Reading a nanobody interface on an AlpA family regulator

A tryptophan sits on a helix of the target, an AlpA family phage regulatory protein from Burkholderiales. That helix and a neighbouring loop form most of the site approached by a 122-residue nanobody.

Target sequence: MLDLKDALLRIDVVKQATGLSRATIYRRMKTNDFPAPCRLSARCSRWPAESIRNWIQAQRSLAESV

Starting nanobody: QVQLQESGGGSVQPGGSLTLSCAASGYTSSILAMGWFRQAPGKENEGVAAINRYDGATTYADSVKGRFTISRDNAKDTVYLRMNSLKPEDTAIYYCASATFNVRTGLPSIYWGQGTQVTVSS

Folding the sequences together gives this model.
């Protein structure tokens, strides 16, 4: 039904999709270990769905192949 | 771009032990997980063990559980595979792999080492 390839995800969706806390997401962004958001405003960040999917795939790919 | 160098392979008698190492270099901040795969002659490549770089979660193939241990040293960008109770069926070329995510491009990739031979025979 929804094509999420172009979706911009809110932090709550990103937390649920990745299992990471908000604090962990922002900490990993500071160290370049997590996808960068598109900033809609100073306090409104959204993550492209494809970036989150690609990050999850990279995170889990080896374990799933074992 | 990530470069992986395996070491520690060799020949050992059944029941013996070896520890493999894999040192990563280059854009190592992009690495999210590392692991070991192996390919015996005439067989398909199979996953052996993987470890998450961030939380240390591990996964093992059923054929090696209880005998092999994967561990990491993030300060050295190195993973290890401690192999105990080796059997002839463990004979294979062992490849290190890294799963990466490039935050600038948003693209995942897998980088592979050149492989190191492990031979278990009398």

All structures and outcomes here are computed, and none has been confirmed by experiment. Numbering runs sequentially along each chain and follows no antibody scheme. Swaps are always in the binder, and each variant is built on and compared with the working design, the best so far.

1. Q: What does p.Phe101Leu do in CDR3? A: Predicted affinity decreases. Phenylalanine lies against target Pro35, Asn54 and Trp55. Leucine misses Pro35, and binder Pro108 leaves target Asn54. A flat ring probably spans this patch better than a branched chain.

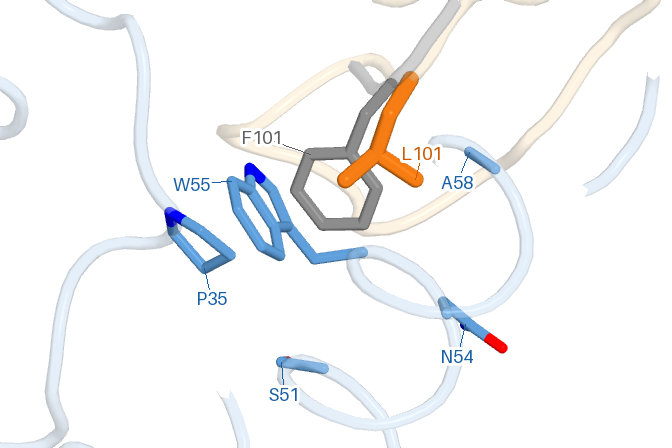
Close-up of p.Phe101Leu near target Pro35, Asn54 and Trp55, with the old side chain gray, the new one orange and target residues blue. Each close-up shows one of several predicted models, with close polar atoms joined by dashes; the text goes by what most predictions agree on, which may be fewer bonds.

2. Q: How does p.Thr59His fare in CDR2? A: It scores about level, so threonine stays. Histidine keeps target Ala63 but gives up Val66, suggesting that this outer contact matters little.

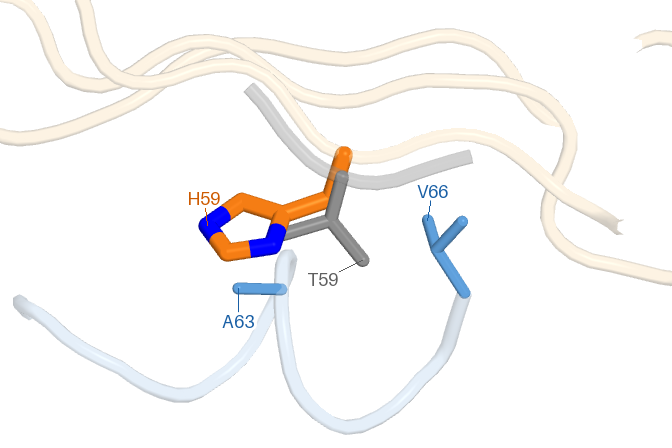
The p.Thr59His swap beside target Ala63 and Val66.

3. Q: What about p.Phe101Ile? A: It comes out behind in the prediction. Like leucine, isoleucine holds target Asn54 and Trp55 but loses Pro35. Binder Val103 picks up that proline, apparently without making up for the ring.

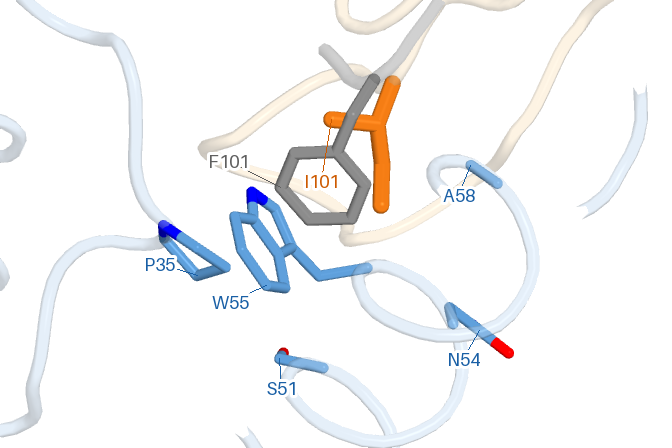
The p.Phe101Ile swap near target Pro35, Asn54 and Trp55.

4. Q: What follows from p.Ala50Thr + p.Phe101Gly, in CDR2 and CDR3? A: Predicted affinity decreases sharply, and the complex cannot be modelled reliably. Glycine removes the ring altogether, while threonine adds bulk where alanine meets target Leu62. Either could be responsible.

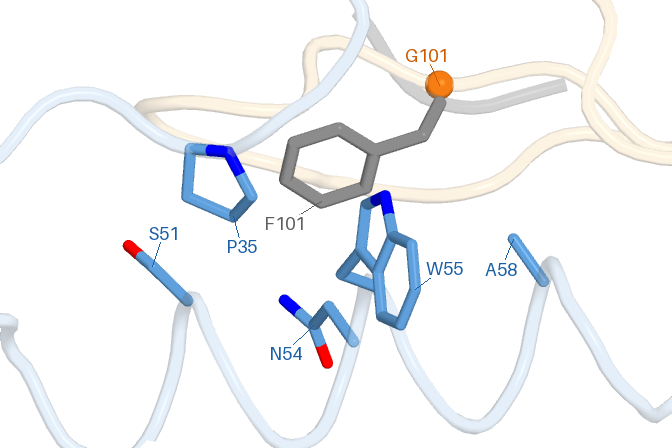
The p.Phe101Gly swap, laid onto the earlier pose, near target Pro35 and Trp55.

5. Q: How does p.Leu32Met + p.Phe101Asn, in CDR1 and CDR3, compare? A: It scores far below the working design, with no dependable binding geometry. Both original side chains touch target Trp55, the leucine also reaching Ala58 and Gln59. Polar asparagine seems a poor substitute for a ring, though it is not tested alone.

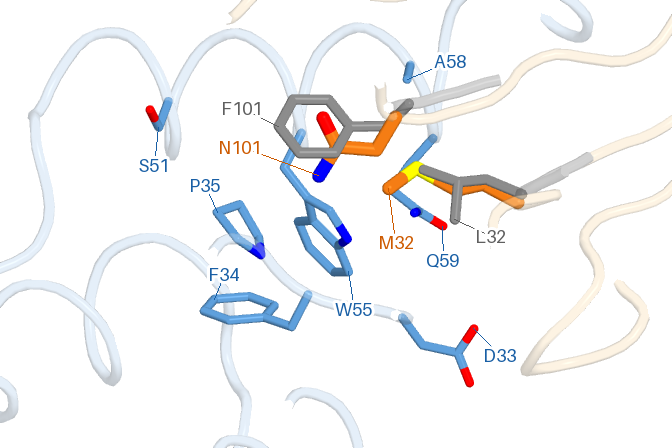
The p.Leu32Met + p.Phe101Asn swaps near target Pro35, Trp55 and Gln59.

6. Q: What happens with p.Gly35Leu, at the end of CDR1? A: It is computed to be strongly unfavorable, leaving the docking uncertain. Glycine only grazes target Leu62. A side chain here may take space that the target's leucine needs, or disturb the nanobody's own fold.

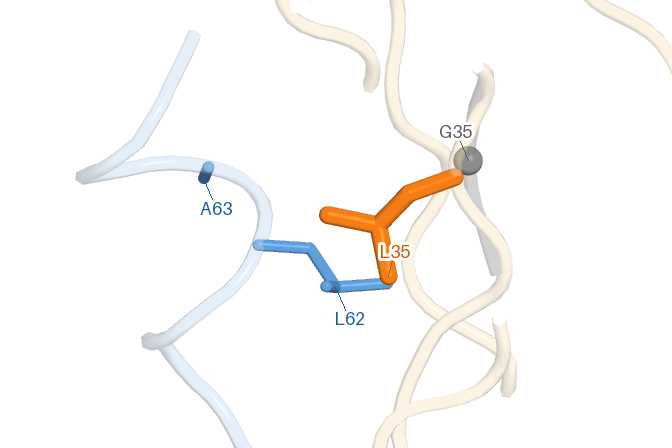
The p.Gly35Leu swap, laid onto the earlier pose, beside target Leu62 and Ala63.

7. Q: Where does p.Phe101Trp land? A: Behind, in the prediction. Tryptophan keeps the old partners and adds target Asp33, Phe34 and Ala58, while binder Asn52 gains a hydrogen bond to target Gln59. However, binder Pro108 leaves target Asn54. The larger ring may unsettle CDR3, so touching more need not mean fitting better.

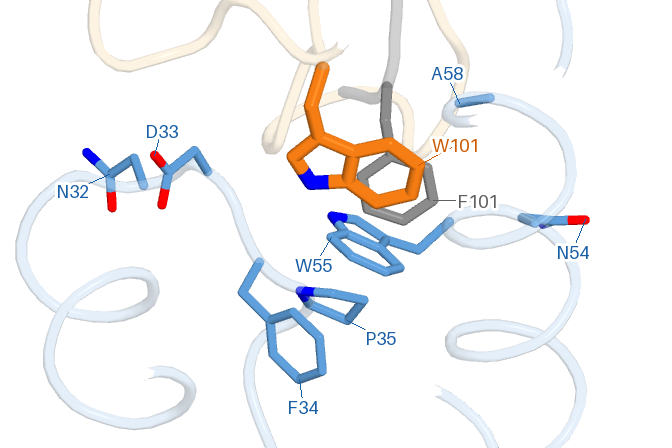
The p.Phe101Trp swap among target Asp33, Phe34, Pro35 and Trp55.

8. Q: What comes of p.Ser29Thr + p.Ala99Val, in CDR1 and CDR3? A: Predicted affinity is essentially unchanged, and neither swap is kept. Position 29 stays peripheral, while valine adds target Ala58 to the existing Leu62 contact. Hydrogen bonds form from binder Asn52 to target Gln59 and between the backbones of binder Val103 and target Ala36. Binder Leu32 loses target Trp55, perhaps cancelling these gains.

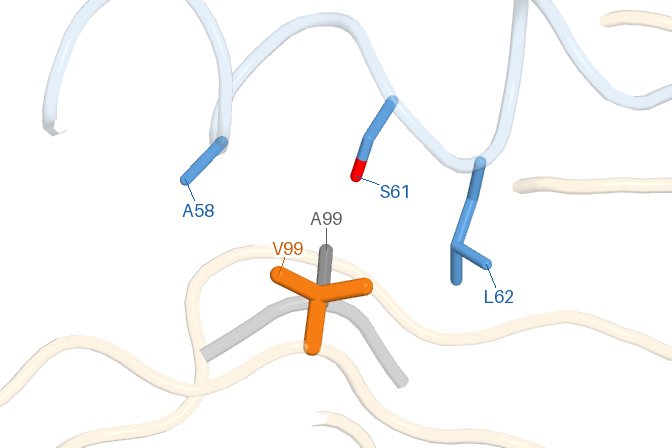
The p.Ala99Val swap beside target Ala58, Ser61 and Leu62.

9. Q: And p.Ala33Trp + p.Tyr54Gln, in CDR1 and CDR2? A: The pair comes out far behind in the prediction, without a trustworthy placement. Alanine just brushes target Gln59 and Leu62, where tryptophan may not fit. Tyrosine had rested on target Thr24 and Arg28 and hydrogen-bonded to Arg27. This variant cannot separate the two effects.

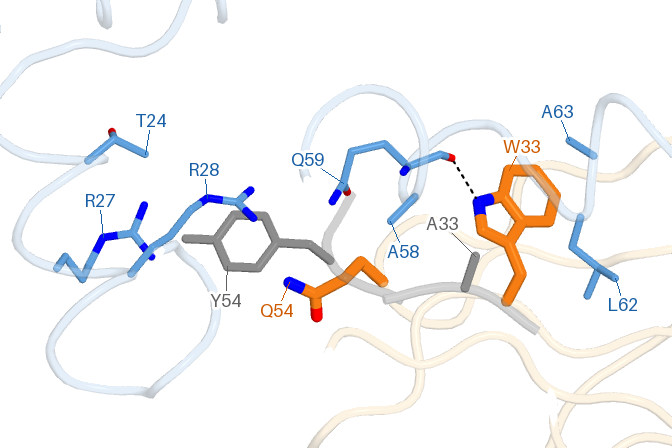
The p.Ala33Trp + p.Tyr54Gln swaps near target Arg27, Arg28, Gln59 and Leu62.

10. Q: What is the effect of p.Gly35Val + p.Gly106Asp? A: Predicted affinity decreases steeply, and no credible complex emerges. Binder Gly106, in CDR3, had made a backbone hydrogen bond to target Asn54. Aspartate could interfere there, but variant 6 makes added bulk at binder position 35 a plausible cause by itself.

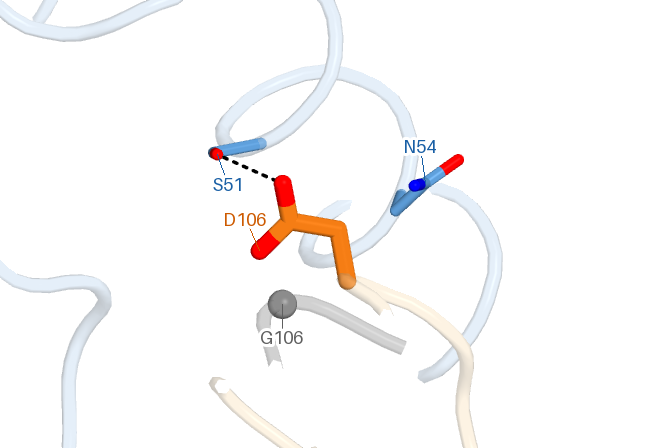
The p.Gly106Asp swap beside target Ser51 and Asn54.

11. Q: How does p.Tyr54Gly + p.Ser98Thr, in CDR2 and CDR3, score? A: About even, so neither is adopted. Position 98 still skims target Leu62. Glycine surrenders the tyrosine's hold on target Thr24 and Arg27 and scarcely reaches Arg28. Those contacts therefore look dispensable, which shifts suspicion in variant 9 toward binder Trp33.

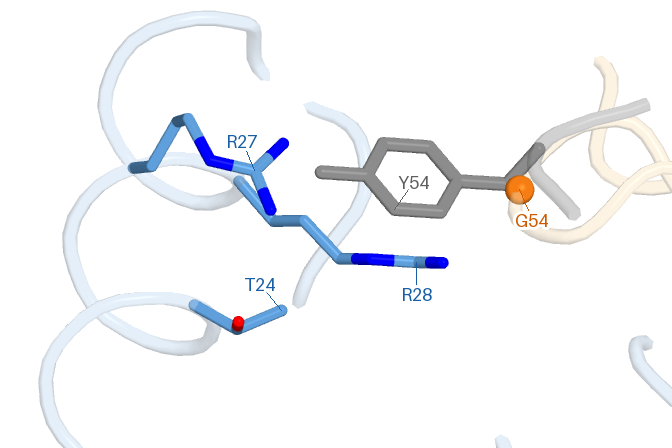
The p.Tyr54Gly swap near target Thr24, Arg27 and Arg28.

12. Q: What does p.Leu32Met + p.Phe101Trp give? A: It is computed to be unfavorable, as is the tryptophan alone. Methionine retains target Trp55, Ala58 and Gln59, and tryptophan again spreads to target Asp33 and Phe34. Binder Ala33 gains target Leu62, but binder Gly106 and Pro108 both release target Asn54, again suggesting a displaced CDR3.

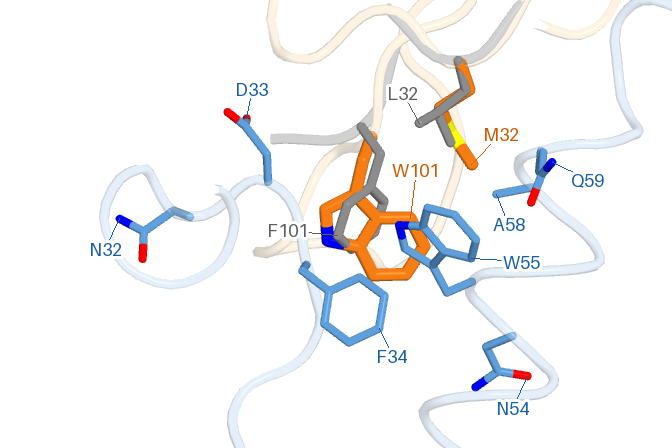
The p.Leu32Met + p.Phe101Trp swaps near target Asn54 and Trp55, with the old binder laid onto the new pose.

13. Q: What about p.Leu32Phe + p.Ala50Val? A: It scores far below the working design, and its placement is unreliable. Both swaps enlarge side chains already touching the helix, the first at target Trp55, Ala58 and Gln59, the second at Leu62. Crowding is plausible at either spot.

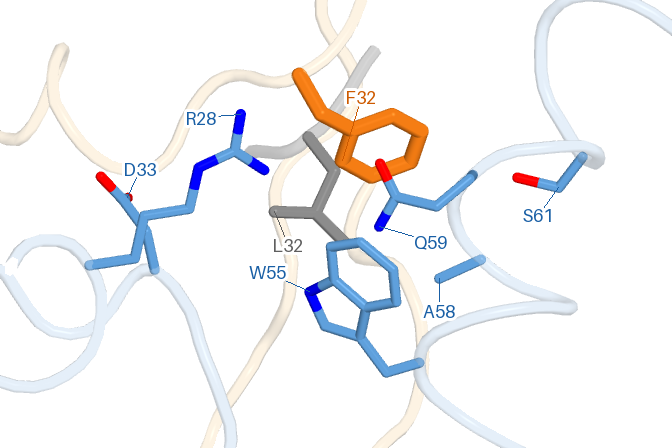
The p.Leu32Phe swap near target Trp55, Ala58 and Gln59.

14. Q: How does p.Met34Trp + p.Phe101Ala, in CDR1 and CDR3, turn out? A: Predicted affinity decreases. Position 34 remains marginal to target Leu62, while alanine keeps only target Trp55. Binder Gly106 and Pro108 lose target Asn54, and new contacts with target Asp33 and Ala63 apparently fail to compensate. The complex survives without the ring, hinting that binder Thr50 contributes to the larger loss in variant 4.

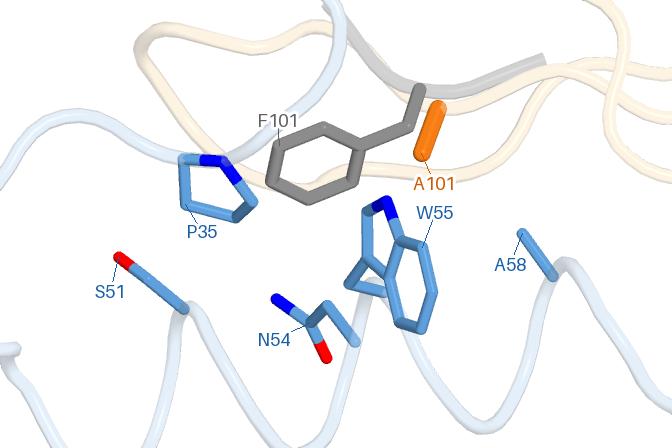
The p.Phe101Ala swap near target Pro35, Asn54 and Trp55.

15. Q: What does p.Ala99Ser + p.Gly106Asn do in CDR3? A: Predicted affinity increases, and this becomes the working design. Serine still touches target Leu62, and it hydrogen-bonds to target Ser61 and the backbone of Ala58. Asparagine preserves the backbone bond to target Asn54 and reaches Ser51. Both seem suited to polar groups along the helix, though neither can be credited alone.

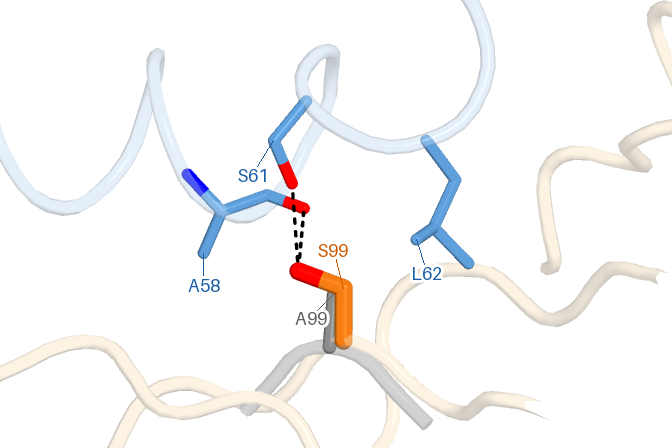
The p.Ala99Ser swap beside target Ala58, Ser61 and Leu62.

16. Q: How does p.Asn52Asp fare in CDR2? A: It comes out ahead in the prediction and is carried forward. Asparagine hardly meets target Gln59, whereas aspartate hydrogen-bonds to it. A carboxylate is a strong acceptor for glutamine's amide hydrogens, which probably outweighs binder Val103 losing a contact with target Phe34.

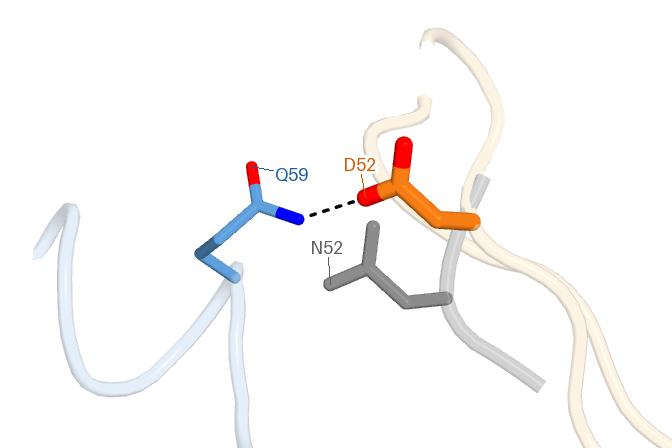
The p.Asn52Asp swap beside target Gln59.

17. Q: What follows from p.Ser98Asp + p.Asn106His? A: The pair is computed to be favorable and joins the working design. Histidine keeps the hydrogen bonds that asparagine by now makes, to target Ser51 and through its backbone to Asn54, and adds contact with target Pro35. Binder Ser30 also gains hydrogen bonds to target Asp33 and the backbone of Asn32. Aspartate stays at the fringe of target Leu62, so contacts do not reveal its share.

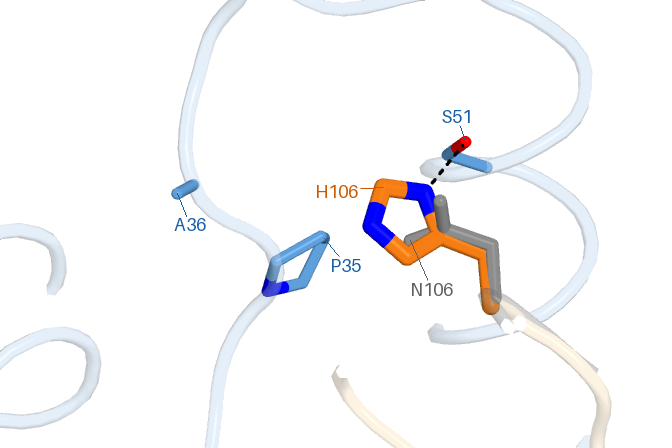
The p.Asn106His swap near target Pro35, Ala36 and Ser51.

18. Q: What does p.Leu107Trp do in CDR3? A: Predicted affinity decreases greatly. Leucine only brushes target Asn54, while tryptophan leans on Arg53, and binder Ser30 loses its bond to the backbone of target Asn32. The bulky ring may shift the binder, but these changes hardly explain so large a drop.

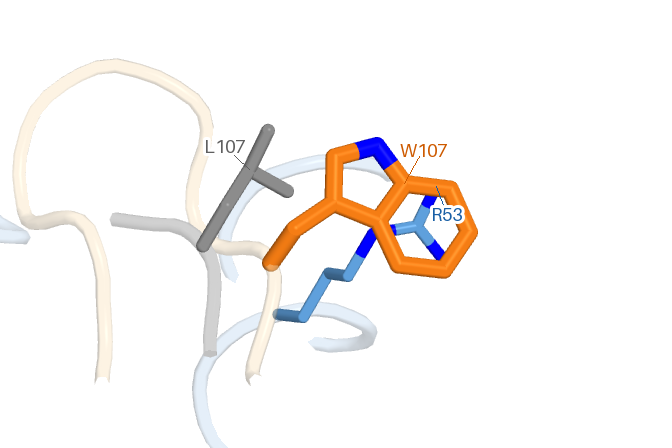
The p.Leu107Trp swap beside target Arg53, with the old binder laid onto the new pose.

19. Q: And p.Ala97Val + p.Pro108Leu, both in CDR3? A: It scores far below the working design, with no convincing arrangement of the chains. Alanine had touched target Leu62, and proline target Asn54 and Ala58. Valine may crowd the former spot, or losing the rigid proline may loosen the loop.

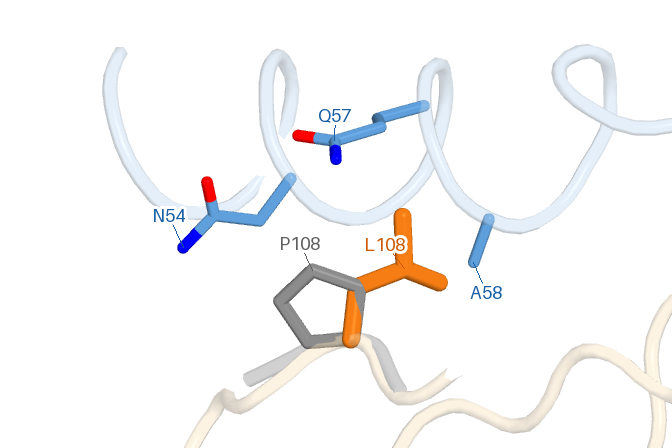
The p.Pro108Leu swap, laid onto the earlier pose, near target Asn54, Gln57 and Ala58.

The best design is variant 17, which differs from the start by p.Asn52Asp + p.Ser98Asp + p.Ala99Ser + p.Gly106His. It scores far above the starting nanobody, and its interface is predicted with confidence.

Final sequence: QVQLQESGGGSVQPGGSLTLSCAASGYTSSILAMGWFRQAPGKENEGVAAIDRYDGATTYADSVKGRFTISRDNAKDTVYLRMNSLKPEDTAIYYCADSTFNVRTHLPSIYWGQGTQVTVSS

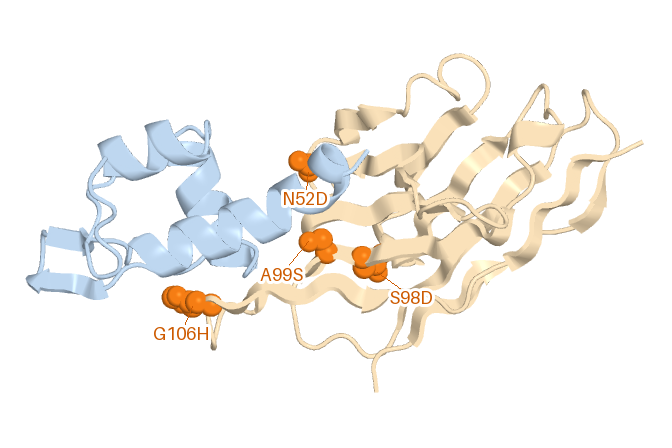
The whole final complex, with the target pale blue, the binder pale orange and side chains that differ from the start as orange spheres.

What does this target want? The predictions favor phenylalanine at binder position 101, across target Pro35, Asn54, Trp55 and Ala58, with binder Leu32 also against that tryptophan and Pro108 against target Asn54. Every variant that replaces the phenylalanine falls behind. Around target Leu62 they favor small binder residues, namely Gly35, Ala33, Ala50 and Ala97, alongside the framework's Phe37. Of these, only Gly35 is tested alone.

The predicted gains come with polar side chains flanking this core: binder Asp52 for target Gln59, Ser99 for the backbone of target Ala58, and His106 for target Ser51 and Pro35. Only Asp52 is isolated as a cause, and the role of binder Asp98 is unclear. Binder positions 54 and 59 appear more forgiving. The predictions argue against added bulk at those small positions around target Leu62, tryptophan at binder positions 101 or 107, and swaps that pull CDR3 away from target Asn54.